# A minibinder against a lipocalin/cytosolic fatty-acid binding domain-containing protein

The surface that the binder covers on this lipocalin/cytosolic fatty-acid binding domain-containing protein is made of several strands, a short helix and a loop rich in aromatic residues. The 74-residue binder meets it with an N-terminal loop and two helices.

Target sequence: MKKIMLFLLSLMCLGGCADEPVTVDNTTVRQLDLKRFMGRWYEIARYDHKFERGMTNVTATYTLLDNGRIDVVNEGLKDGKRKTANGKGKLPDASEPGKLKVAFFLWFYADYYVLDIAPDYSYALVGSSSDKYLWIMSRTKALPQSVLTGLLDNLRRRGYDTTKLIWVRQ

Starting binder: PFPPLPNFDNMSPTEIIIIILIGLVILEIMFLKAIRDSGGDEEKIREITKDYEEKKSVGLDYLDHYIELAKEEQ

The predicted pose of the binder on its target:
Amino acid sequence: MKKIMLFLLSLMCLGGCADEPVTVDNTTVRQLDLKRFMGRWYEIARYDHKFERGMTNVTATYTLLDNGRIDVVNEGLKDGKRKTANGKGKLPDASEPGKLKVAFFLWFYADYYVLDIAPDYSYALVGSSSDKYLWIMSRTKALPQSVLTGLLDNLRRRGYDTTKLIWVRQ
Amino acid sequence: PFPPLPNFDNMSPTEIIIIILIGLVILEIMFLKAIRDSGGDEEKIREITKDYEEKKSVGLDYLDHYIELAKEEQ
């Protein structure tokens, strides 16, 4: 029993105990009005991953509940069919307001980092704790070219490869 | 955005597969308990089943992803 428990604990620590530096600057916003962040967001661009591959008309809708939890509804079209995923979000540390967590399966939380937010909350850059995930989000289905140019410059300064972005049809 | 993969703290694909399988078993147990506790209420059963099937679908998508990743690392 003790040997099995020590083995399981060592498995949980092996990868997590090694501090491998993040290759990008994923510093999150230092202030975020969580209530203003709620509502519908259109996905303008993404790093493409299996879950979203081939998707268009992608949205995420966030609702702040009375208990402080966040209800998450992600929607998109794939092969002419509407896809919906329901999840939950939380802000685990109020001193780090841009570091949220989201889960779509049990307690399996993913890191949700708000990297940038417009002063009027009209657009946002979202990433994770790694360089594998990136989204450009907007309150509208399109962003002005000047805004997009500025967002891409921001991402490049952070070290993100902007050539990997897939531009989402809305 | 559609969900990023959960953070597994640099675990191997094999370790992640095992944890997801355990999660799927736990979800099944929770589902069966919720159905039993519904008392045969058809509306509750429909709601519980819809929620279960949605969560199971996400878990299976995670499982498929890490199975594929484990094959590529072989």
């Amino acid at each position: 029993m003790k040997k099995i428990m020590l083995f399981l604990l060592s498995l949980m620590c092996l990868g997590g105990c090694a501090d491998e530096p993040v290759t990008v600057d994923n510093t999150t916003v230092r202030q975020l009005d969580l209530k203003r962040f709620m509502g519908r967001w259109y996905e303008i661009a993404r790093y493409d991953h299996k879950f979203e591959r081939g998707m268009t008309n992608v949205t995420a809708t966030y609702t702040l509940l009375d208990n402080g939890r966040i209800d998450v509804v992600n929607e998109g079209l794939k092969d002419g069919k509407r896809k919906t995923a329901n999840g939950k979000g939380k802000l685990p540390d109020a001193s780090e307001p841009g570091k949220l967590k989201v889960a779509f399966f049990l307690w399996f939380y993913a890191d949700y980092y708000v990297l940038d937010i417009a002063p009027d909350y009209s657009y946002a850059l979202v990433g994770s704790s790694s360089d594998k995930y990136l989204w450009i989000m907007s309150r509208t289905k399109a962003l002005p070219q000047s805004v997009l140019t500025g967002l891409l410059d921001n991402l490049r300064r952070r070290g993100y490869d902007t050539t990997k972005l897939i531009w989402v049809r809305q | 955005p559609f969900p990023p993969l959960p953070n597994f703290d640099n675990m191997s694909p094999t370790e992640i597969i095992i944890i997801i399988l355990i999660g799927l078993v736990i979800l099944e147990i929770m589902f069966l308990k919720a159905i039993r506790d519904s008392g045969g209420d058809e509306e509750k059963i429909r709601e519980i089943t819809k929620d279960y099937e949605e969560k199971k679908s996400v878990g299976l998508d995670y499982l498929d992803h890490y199975i594929e990743l484990a094959k590529e690392e072989q």

All structures and binding outcomes here are computed, and none has been tested by experiment. Every mutation is in the binder, and each design is compared with the reference, the best design so far, beginning with the starting binder.

## The N-terminal loop and its flanking helices

The first design combines proline 4 to phenylalanine, glycine 23 to isoleucine, leucine 27 to alanine and aspartate 61 to threonine. Predicted binding is far weaker, and no reliable pose emerges. In the reference, binder Pro4 rests against target Ala110, Tyr133 and Trp135, while Gly23 grazes target Phe105 and Leu106. Isoleucine may crowd that close approach, but no mutation is isolated.

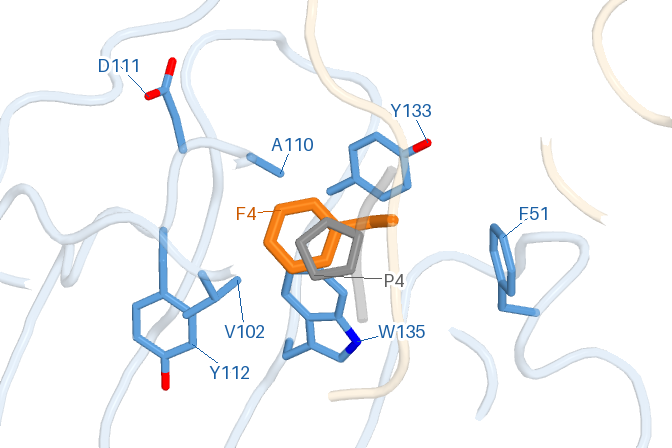
Proline 4 to phenylalanine, with the old side chain gray, the new one orange and target residues, including Ala110, Tyr133 and Trp135, blue. These views use one predicted model apiece and draw its polar contacts as dashes; the text follows the consensus of the predictions, so the two can differ.

With leucine 5 to valine, phenylalanine 8 to alanine, leucine 27 to tyrosine and glycine 59 to phenylalanine, predicted affinity is much lower. The binder has no dependable placement. Shortening binder Leu5 and Phe8 plausibly removes hydrophobic cover from target Phe51 and Phe108, respectively.

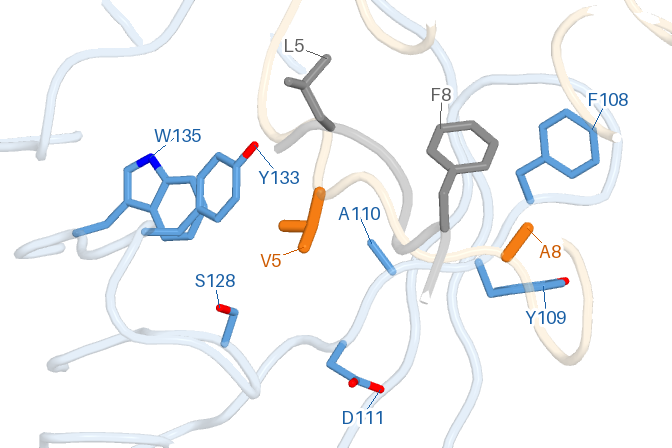
Leucine 5 to valine and phenylalanine 8 to alanine, with target Phe108, Tyr109 and Tyr133.

Leucine 5 to isoleucine and glutamate 15 to leucine leave predicted binding about the same, and the reference stays. Binder Ile5 keeps the contact with target Phe51 and the backbone hydrogen bond to Tyr133, as befits a similar hydrophobic side chain. Position 15 has no lasting target contact in either form.

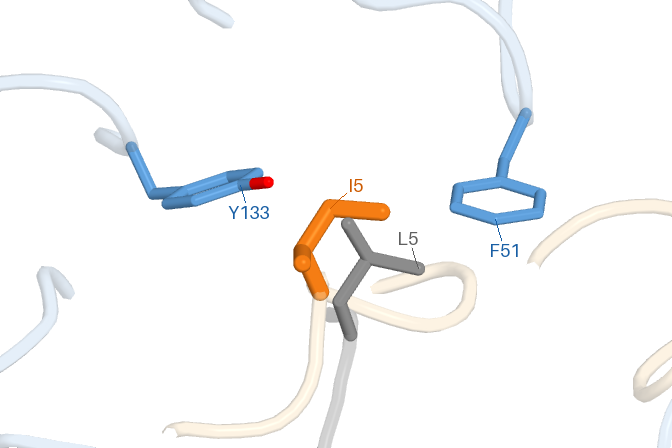
Leucine 5 to isoleucine, with target Phe51 and Tyr133.

Leucine 5 to methionine, proline 6 to leucine, leucine 27 to tyrosine and glutamate 54 to aspartate together lower predicted affinity. Binder Tyr27 gains a hydrogen bond to the backbone of target Leu106, but the pose moves. Binder Met5 loses target Phe51 and the backbone bond to Tyr133, which may outweigh the gain.

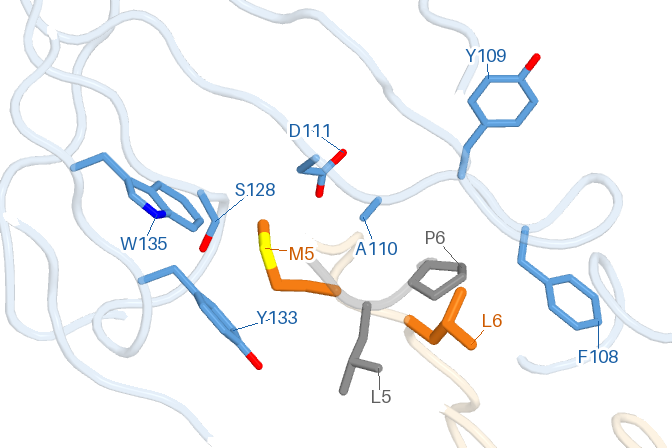
Leucine 5 to methionine and proline 6 to leucine, with target Phe108, Tyr109 and Tyr133.

## The chain tip and the aromatic patches

The next design carries proline 1 to tyrosine, aspartate 9 to histidine, isoleucine 20 to leucine and tyrosine 62 to histidine. Its predicted binding is weaker. In a shifted pose, binder Tyr1 lacks proline's contact with target Met137, and binder Phe2 leaves target Met55 and Asn74. The smaller, more polar His62 keeps target Phe105 but loses Phe51.

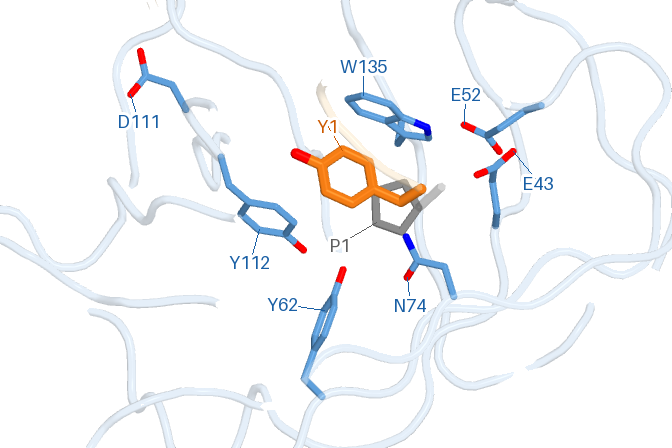
Proline 1 to tyrosine, with target Asn74, Tyr112 and Trp135.

Predicted affinity is also lower with proline 1 to leucine, phenylalanine 2 to tyrosine, glutamate 54 to aspartate and valine 58 to alanine. Binder Tyr2 loses target Glu75 and Ala58 loses target Phe105. New backbone hydrogen bonds to target Glu43 and Glu52 appear, however, so the contacts do not clearly explain the decline.

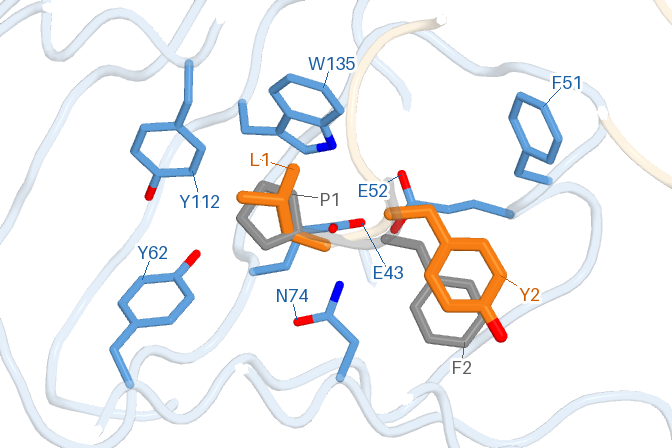
Proline 1 to leucine and phenylalanine 2 to tyrosine, with target Glu43, Glu52 and Asn74.

Proline 6 to valine, isoleucine 19 to valine, isoleucine 20 to arginine and glycine 23 to asparagine give far weaker predicted binding. The model cannot place the binder with confidence. Binder Pro6, Ile19 and Ile20 surround target Phe108 in the reference, and the charged and polar replacements probably suit this greasy loop poorly.

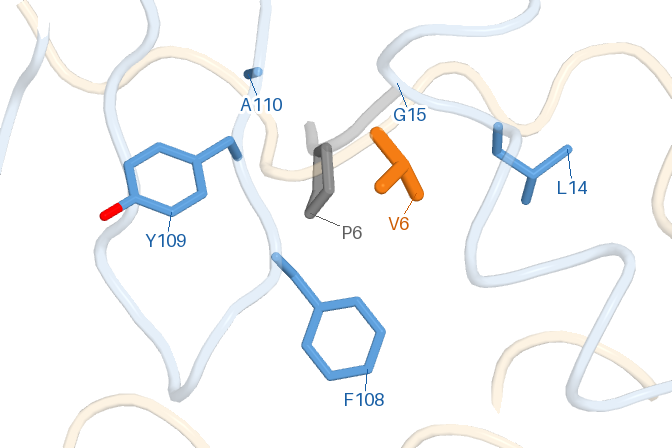
Proline 6 to valine, with target Phe108, Tyr109 and Ala110.

Combining phenylalanine 2 to lysine, leucine 5 to methionine, isoleucine 20 to alanine and tyrosine 62 to methionine weakens predicted binding. Binder Phe2 lay among target Glu52, Met55, Asn74, Glu75 and Ala85, whereas lysine holds no stable contact despite those glutamates, suggesting that the site prefers a ring to a charge. The pose shifts, and binder positions 5 and 62 both leave target Phe51.

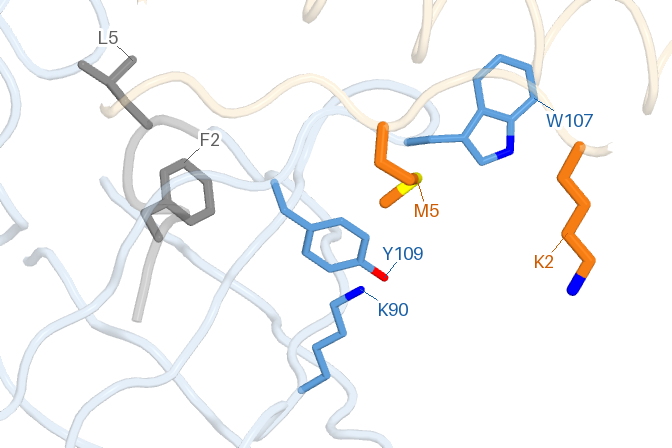
Phenylalanine 2 to lysine and leucine 5 to methionine, with the old binder laid onto the new pose and target Lys90, Trp107 and Tyr109 drawn.

## The target's strands and adjoining loops

Asparagine 10 to tyrosine, glutamate 15 to arginine, glutamate 54 to isoleucine and tyrosine 62 to valine make predicted affinity much lower. The pose is unresolved. Isoleucine cannot reproduce the side-chain hydrogen bond from binder Glu54 to target Asn86, and valine is probably too short to span target Phe51 and Phe105.

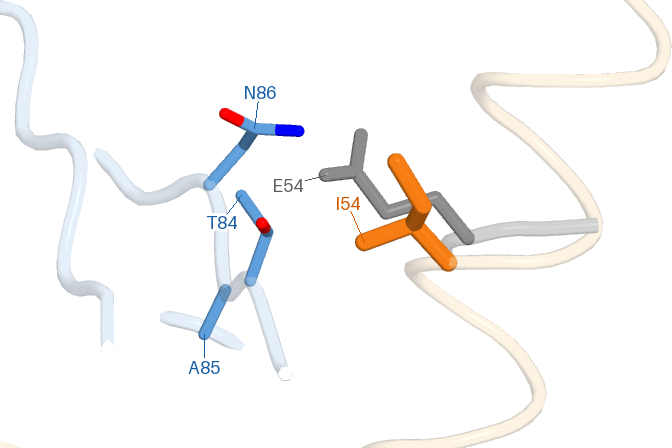
Glutamate 54 to isoleucine, with target Thr84, Ala85 and Asn86.

With proline 4 to tyrosine and glutamate 54 to glutamine, predicted binding is far stronger, and this design becomes the reference. Binder Tyr4 keeps proline's partners, extends to target Val102 and Asp111, and forms a hydrogen bond to the Asp111 backbone. Its ring and hydroxyl appear to suit a hydrophobic pocket with a polar edge. Neutral Gln54 lies along target Thr84 and Ala85 and bonds to the Asn86 backbone. The two contributions cannot be separated.

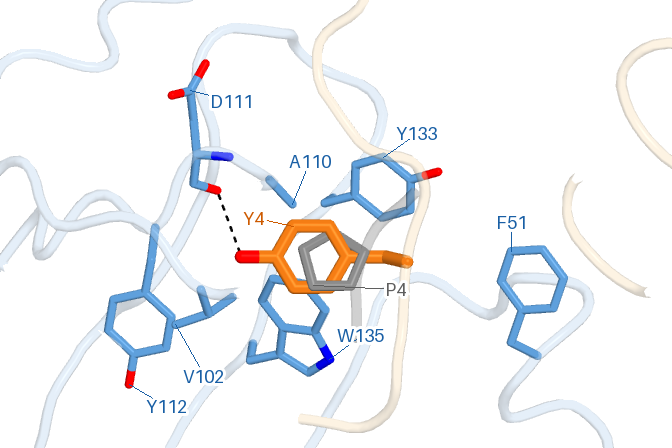
Proline 4 to tyrosine, with target Val102, Ala110, Asp111, Tyr133 and Trp135.

Proline 3 to phenylalanine, tyrosine 4 to alanine, proline 6 to isoleucine and glutamine 54 to glutamate lower predicted affinity sharply. Binder Phe3 reaches target Phe51, but Ala4 leaves the pocket largely empty and Glu54 only brushes target Asn86. The pose shifts, breaking the backbone hydrogen bond between binder Asn7 and target Tyr109.

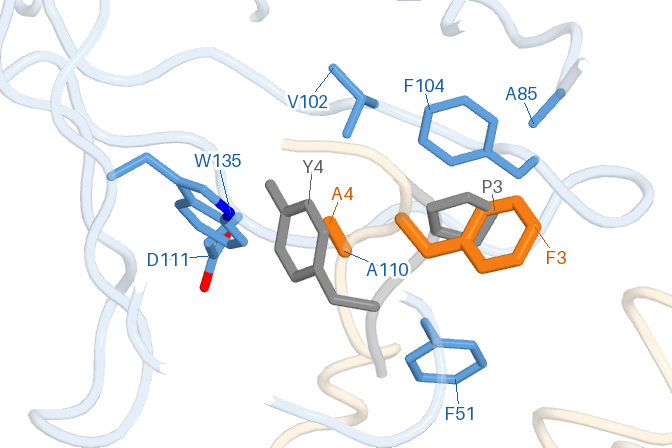
Tyrosine 4 to alanine and proline 3 to phenylalanine, with target Phe51, Val102, Phe104 and Ala110.

For phenylalanine 8 to leucine, isoleucine 20 to tyrosine, methionine 30 to valine and glutamine 54 to threonine, predicted binding is much weaker. Binder Tyr20 touches target Phe105 and Phe108, but Leu8 lets go of Phe108 and the shorter Thr54 loses the strand. In the displaced pose, even unchanged Tyr4 loses target Val102 and Asp111.

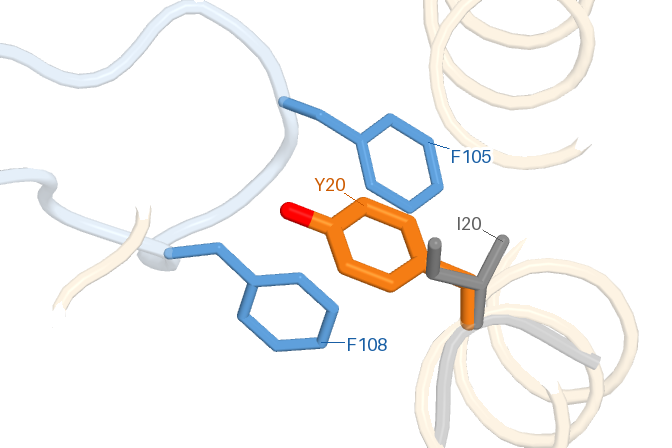
Isoleucine 20 to tyrosine, with target Phe105 and Phe108 and the old binder laid onto the new pose.

Another design has proline 1 to methionine, tyrosine 4 to proline, phenylalanine 8 to aspartate and glutamine 54 to glutamate. Predicted affinity is far lower. Binder Met1 adds target Val126, but the pose moves, position 4 gives up its bond to target Asp111, and charged Asp8 abandons target Phe108.

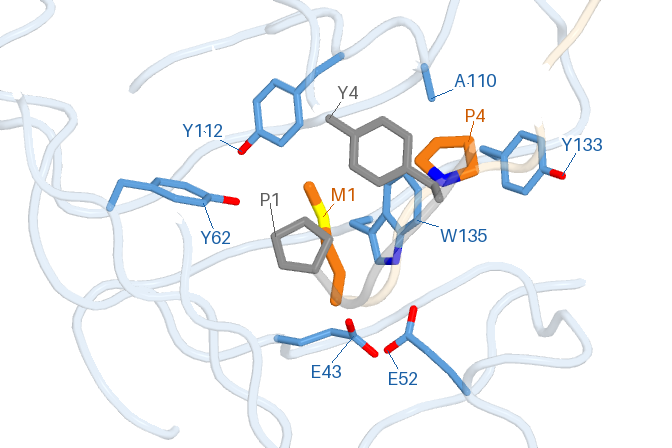
Proline 1 to methionine and tyrosine 4 to proline, with target Ala110, Tyr112, Tyr133 and Trp135.

## The loop's surroundings and the helix faces

Phenylalanine 2 to tryptophan, asparagine 7 to lysine, threonine 14 to glutamate and isoleucine 19 to alanine raise predicted affinity, and all four are carried forward. The larger binder Trp2 keeps most of phenylalanine's neighbors, touches target Phe51 and forms a hydrogen bond to its backbone. Lys7 retains the backbone bond to target Tyr109 and adds a salt bridge with Asp111. Either could explain the gain, since Ala19 still meets target Phe108 and Glu14 stays off the interface.

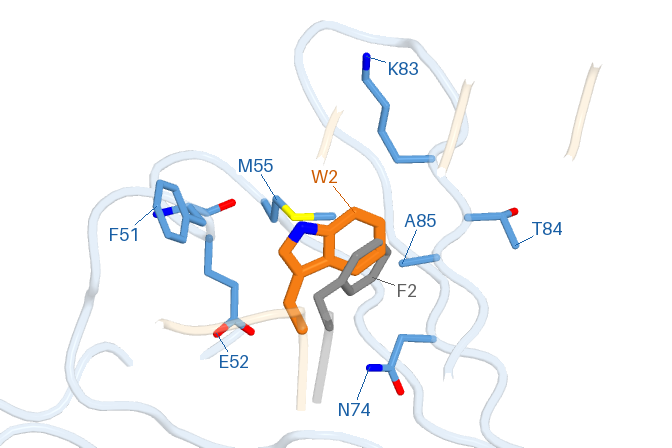
Phenylalanine 2 to tryptophan, with target Phe51, Glu52, Met55, Asn74 and Ala85.

Leucine 5 to methionine, glutamate 15 to phenylalanine, glycine 59 to lysine and aspartate 61 to glutamate yield far weaker predicted binding. No trustworthy complex forms in the model. Binder Leu5 and Asp61 both touched target Phe51, and lysine may not fit where Gly59 skimmed target Phe105.

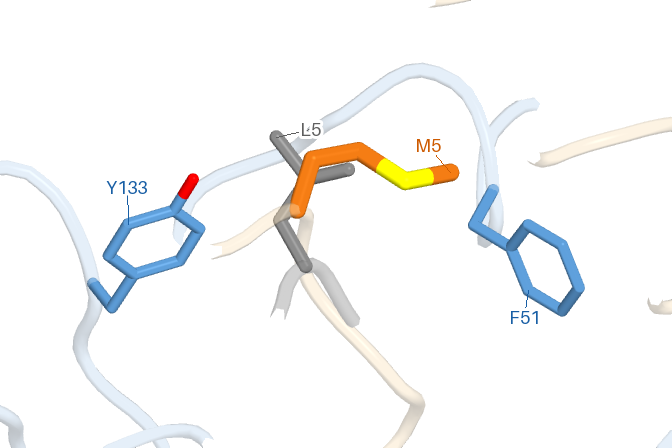
Leucine 5 to methionine, with target Phe51 and Tyr133.

Predicted affinity drops steeply with asparagine 10 to alanine, glutamate 15 to lysine, glycine 23 to valine and tyrosine 62 to leucine. The placement is again uncertain. Binder Gly23 sits close to target Phe105, Leu106 and Trp107, where valine may clash, and Leu62 lacks the ring that met target Phe51 and Phe105.

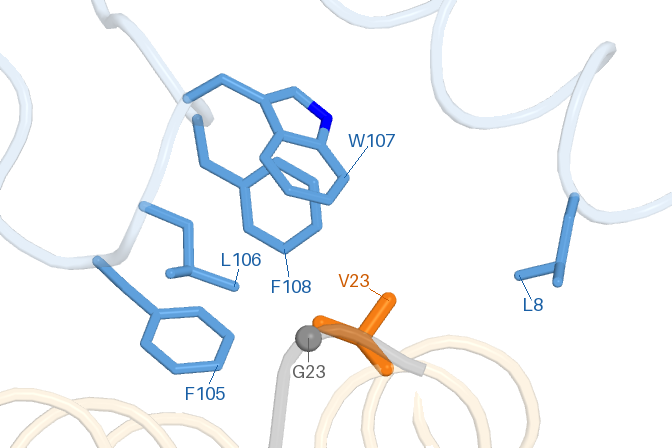
Glycine 23 to valine, with target Phe105, Leu106 and Trp107.

Leucine 32 to arginine, serine 57 to glutamate, valine 58 to threonine and aspartate 61 to asparagine strengthen predicted binding, making this design the reference. Binder Glu57 forms a salt bridge with target Lys83, Asn61 meets target Phe51 without a charge, and Arg32 makes no steady contact. Binder Asp51 and Lys55 take over hydrogen bonding to target Asn86 from Gln54. These gains apparently outweigh Thr58's looser contact with target Phe104 and Phe105 and the loss of Trp2's hydrogen bond.

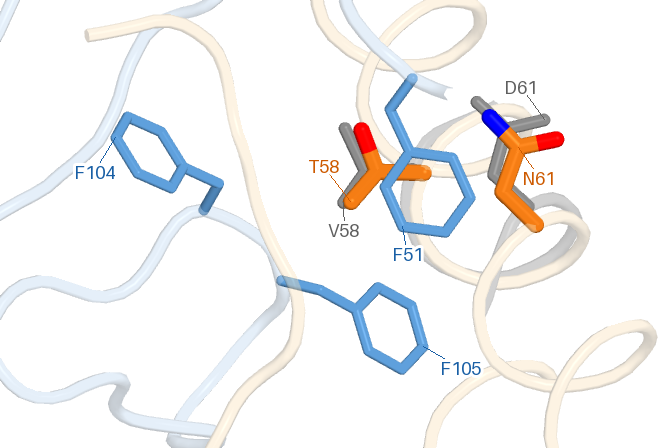
Valine 58 to threonine and aspartate 61 to asparagine, with target Phe51, Phe104 and Phe105.

With leucine 5 to isoleucine, leucine 24 to valine, tyrosine 62 to glutamate and glutamate 68 to glutamine, predicted binding is far weaker. The binder finds no settled position. Isoleucine 5 was tolerated earlier, so likelier causes are the charge of Glu62 beside target Phe51 and Phe105 and the shorter reach of Val24 toward Phe105.

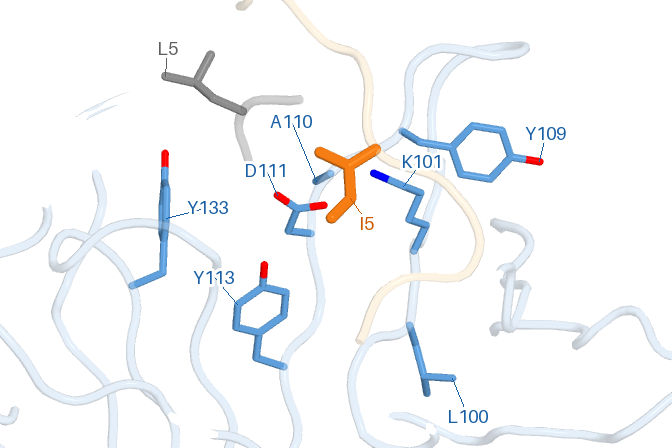
Leucine 5 to isoleucine, laid onto the earlier design's pose, with target Tyr109, Asp111 and Tyr133.

## What the target wants

The best design overall is the reference that introduces Glu57. It also retains Trp2, Tyr4, Lys7, Glu14, Ala19, Arg32, Gln54, Thr58 and Asn61. Its modelled interface is confident, and its predicted affinity is far higher than that of the starting binder.

Final binder: PWPYLPKFDNMSPEEIIIAILIGLVILEIMFRKAIRDSGGDEEKIREITKDYEQKKETGLNYLDHYIELAKEEQ

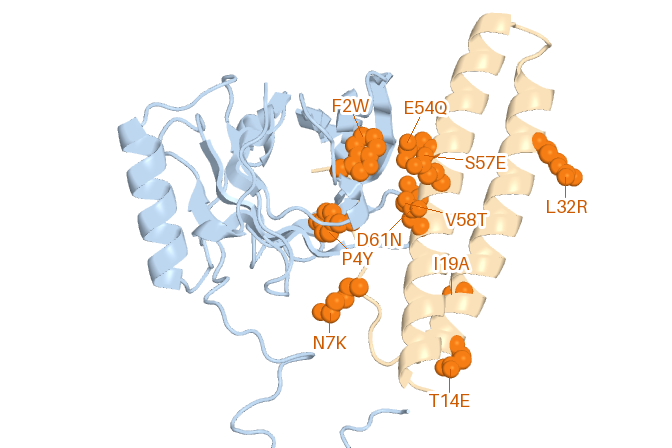
The whole final complex, with the target pale blue, the binder pale orange and side chains that differ from the start as orange spheres.

The predictions favor an N-terminal loop with Pro1 against target Tyr112 and Trp135, a large aromatic at position 2 between target Phe51 and Ala85, and tyrosine at position 4 reaching the target Asp111 backbone. They also favor hydrophobic cover for the target's exposed rings: Leu5 or isoleucine on Phe51, Pro6 and Phe8 on Phe108, Leu24 and Leu27 on Phe105, and Tyr62 across Phe51 and Phe105. Polar residues do best at the rim, with Lys7 near target Asp111, Glu57 near target Lys83 and neutral Gln54 along target Ala85.

Because mutations come in groups, these preferences remain inferences. The predictions argue against side chains at binder Gly23 or Gly59, replacement of Tyr62, a small residue at position 4, and charges at positions 2, 8 or 20, where the binder meets largely hydrophobic surface.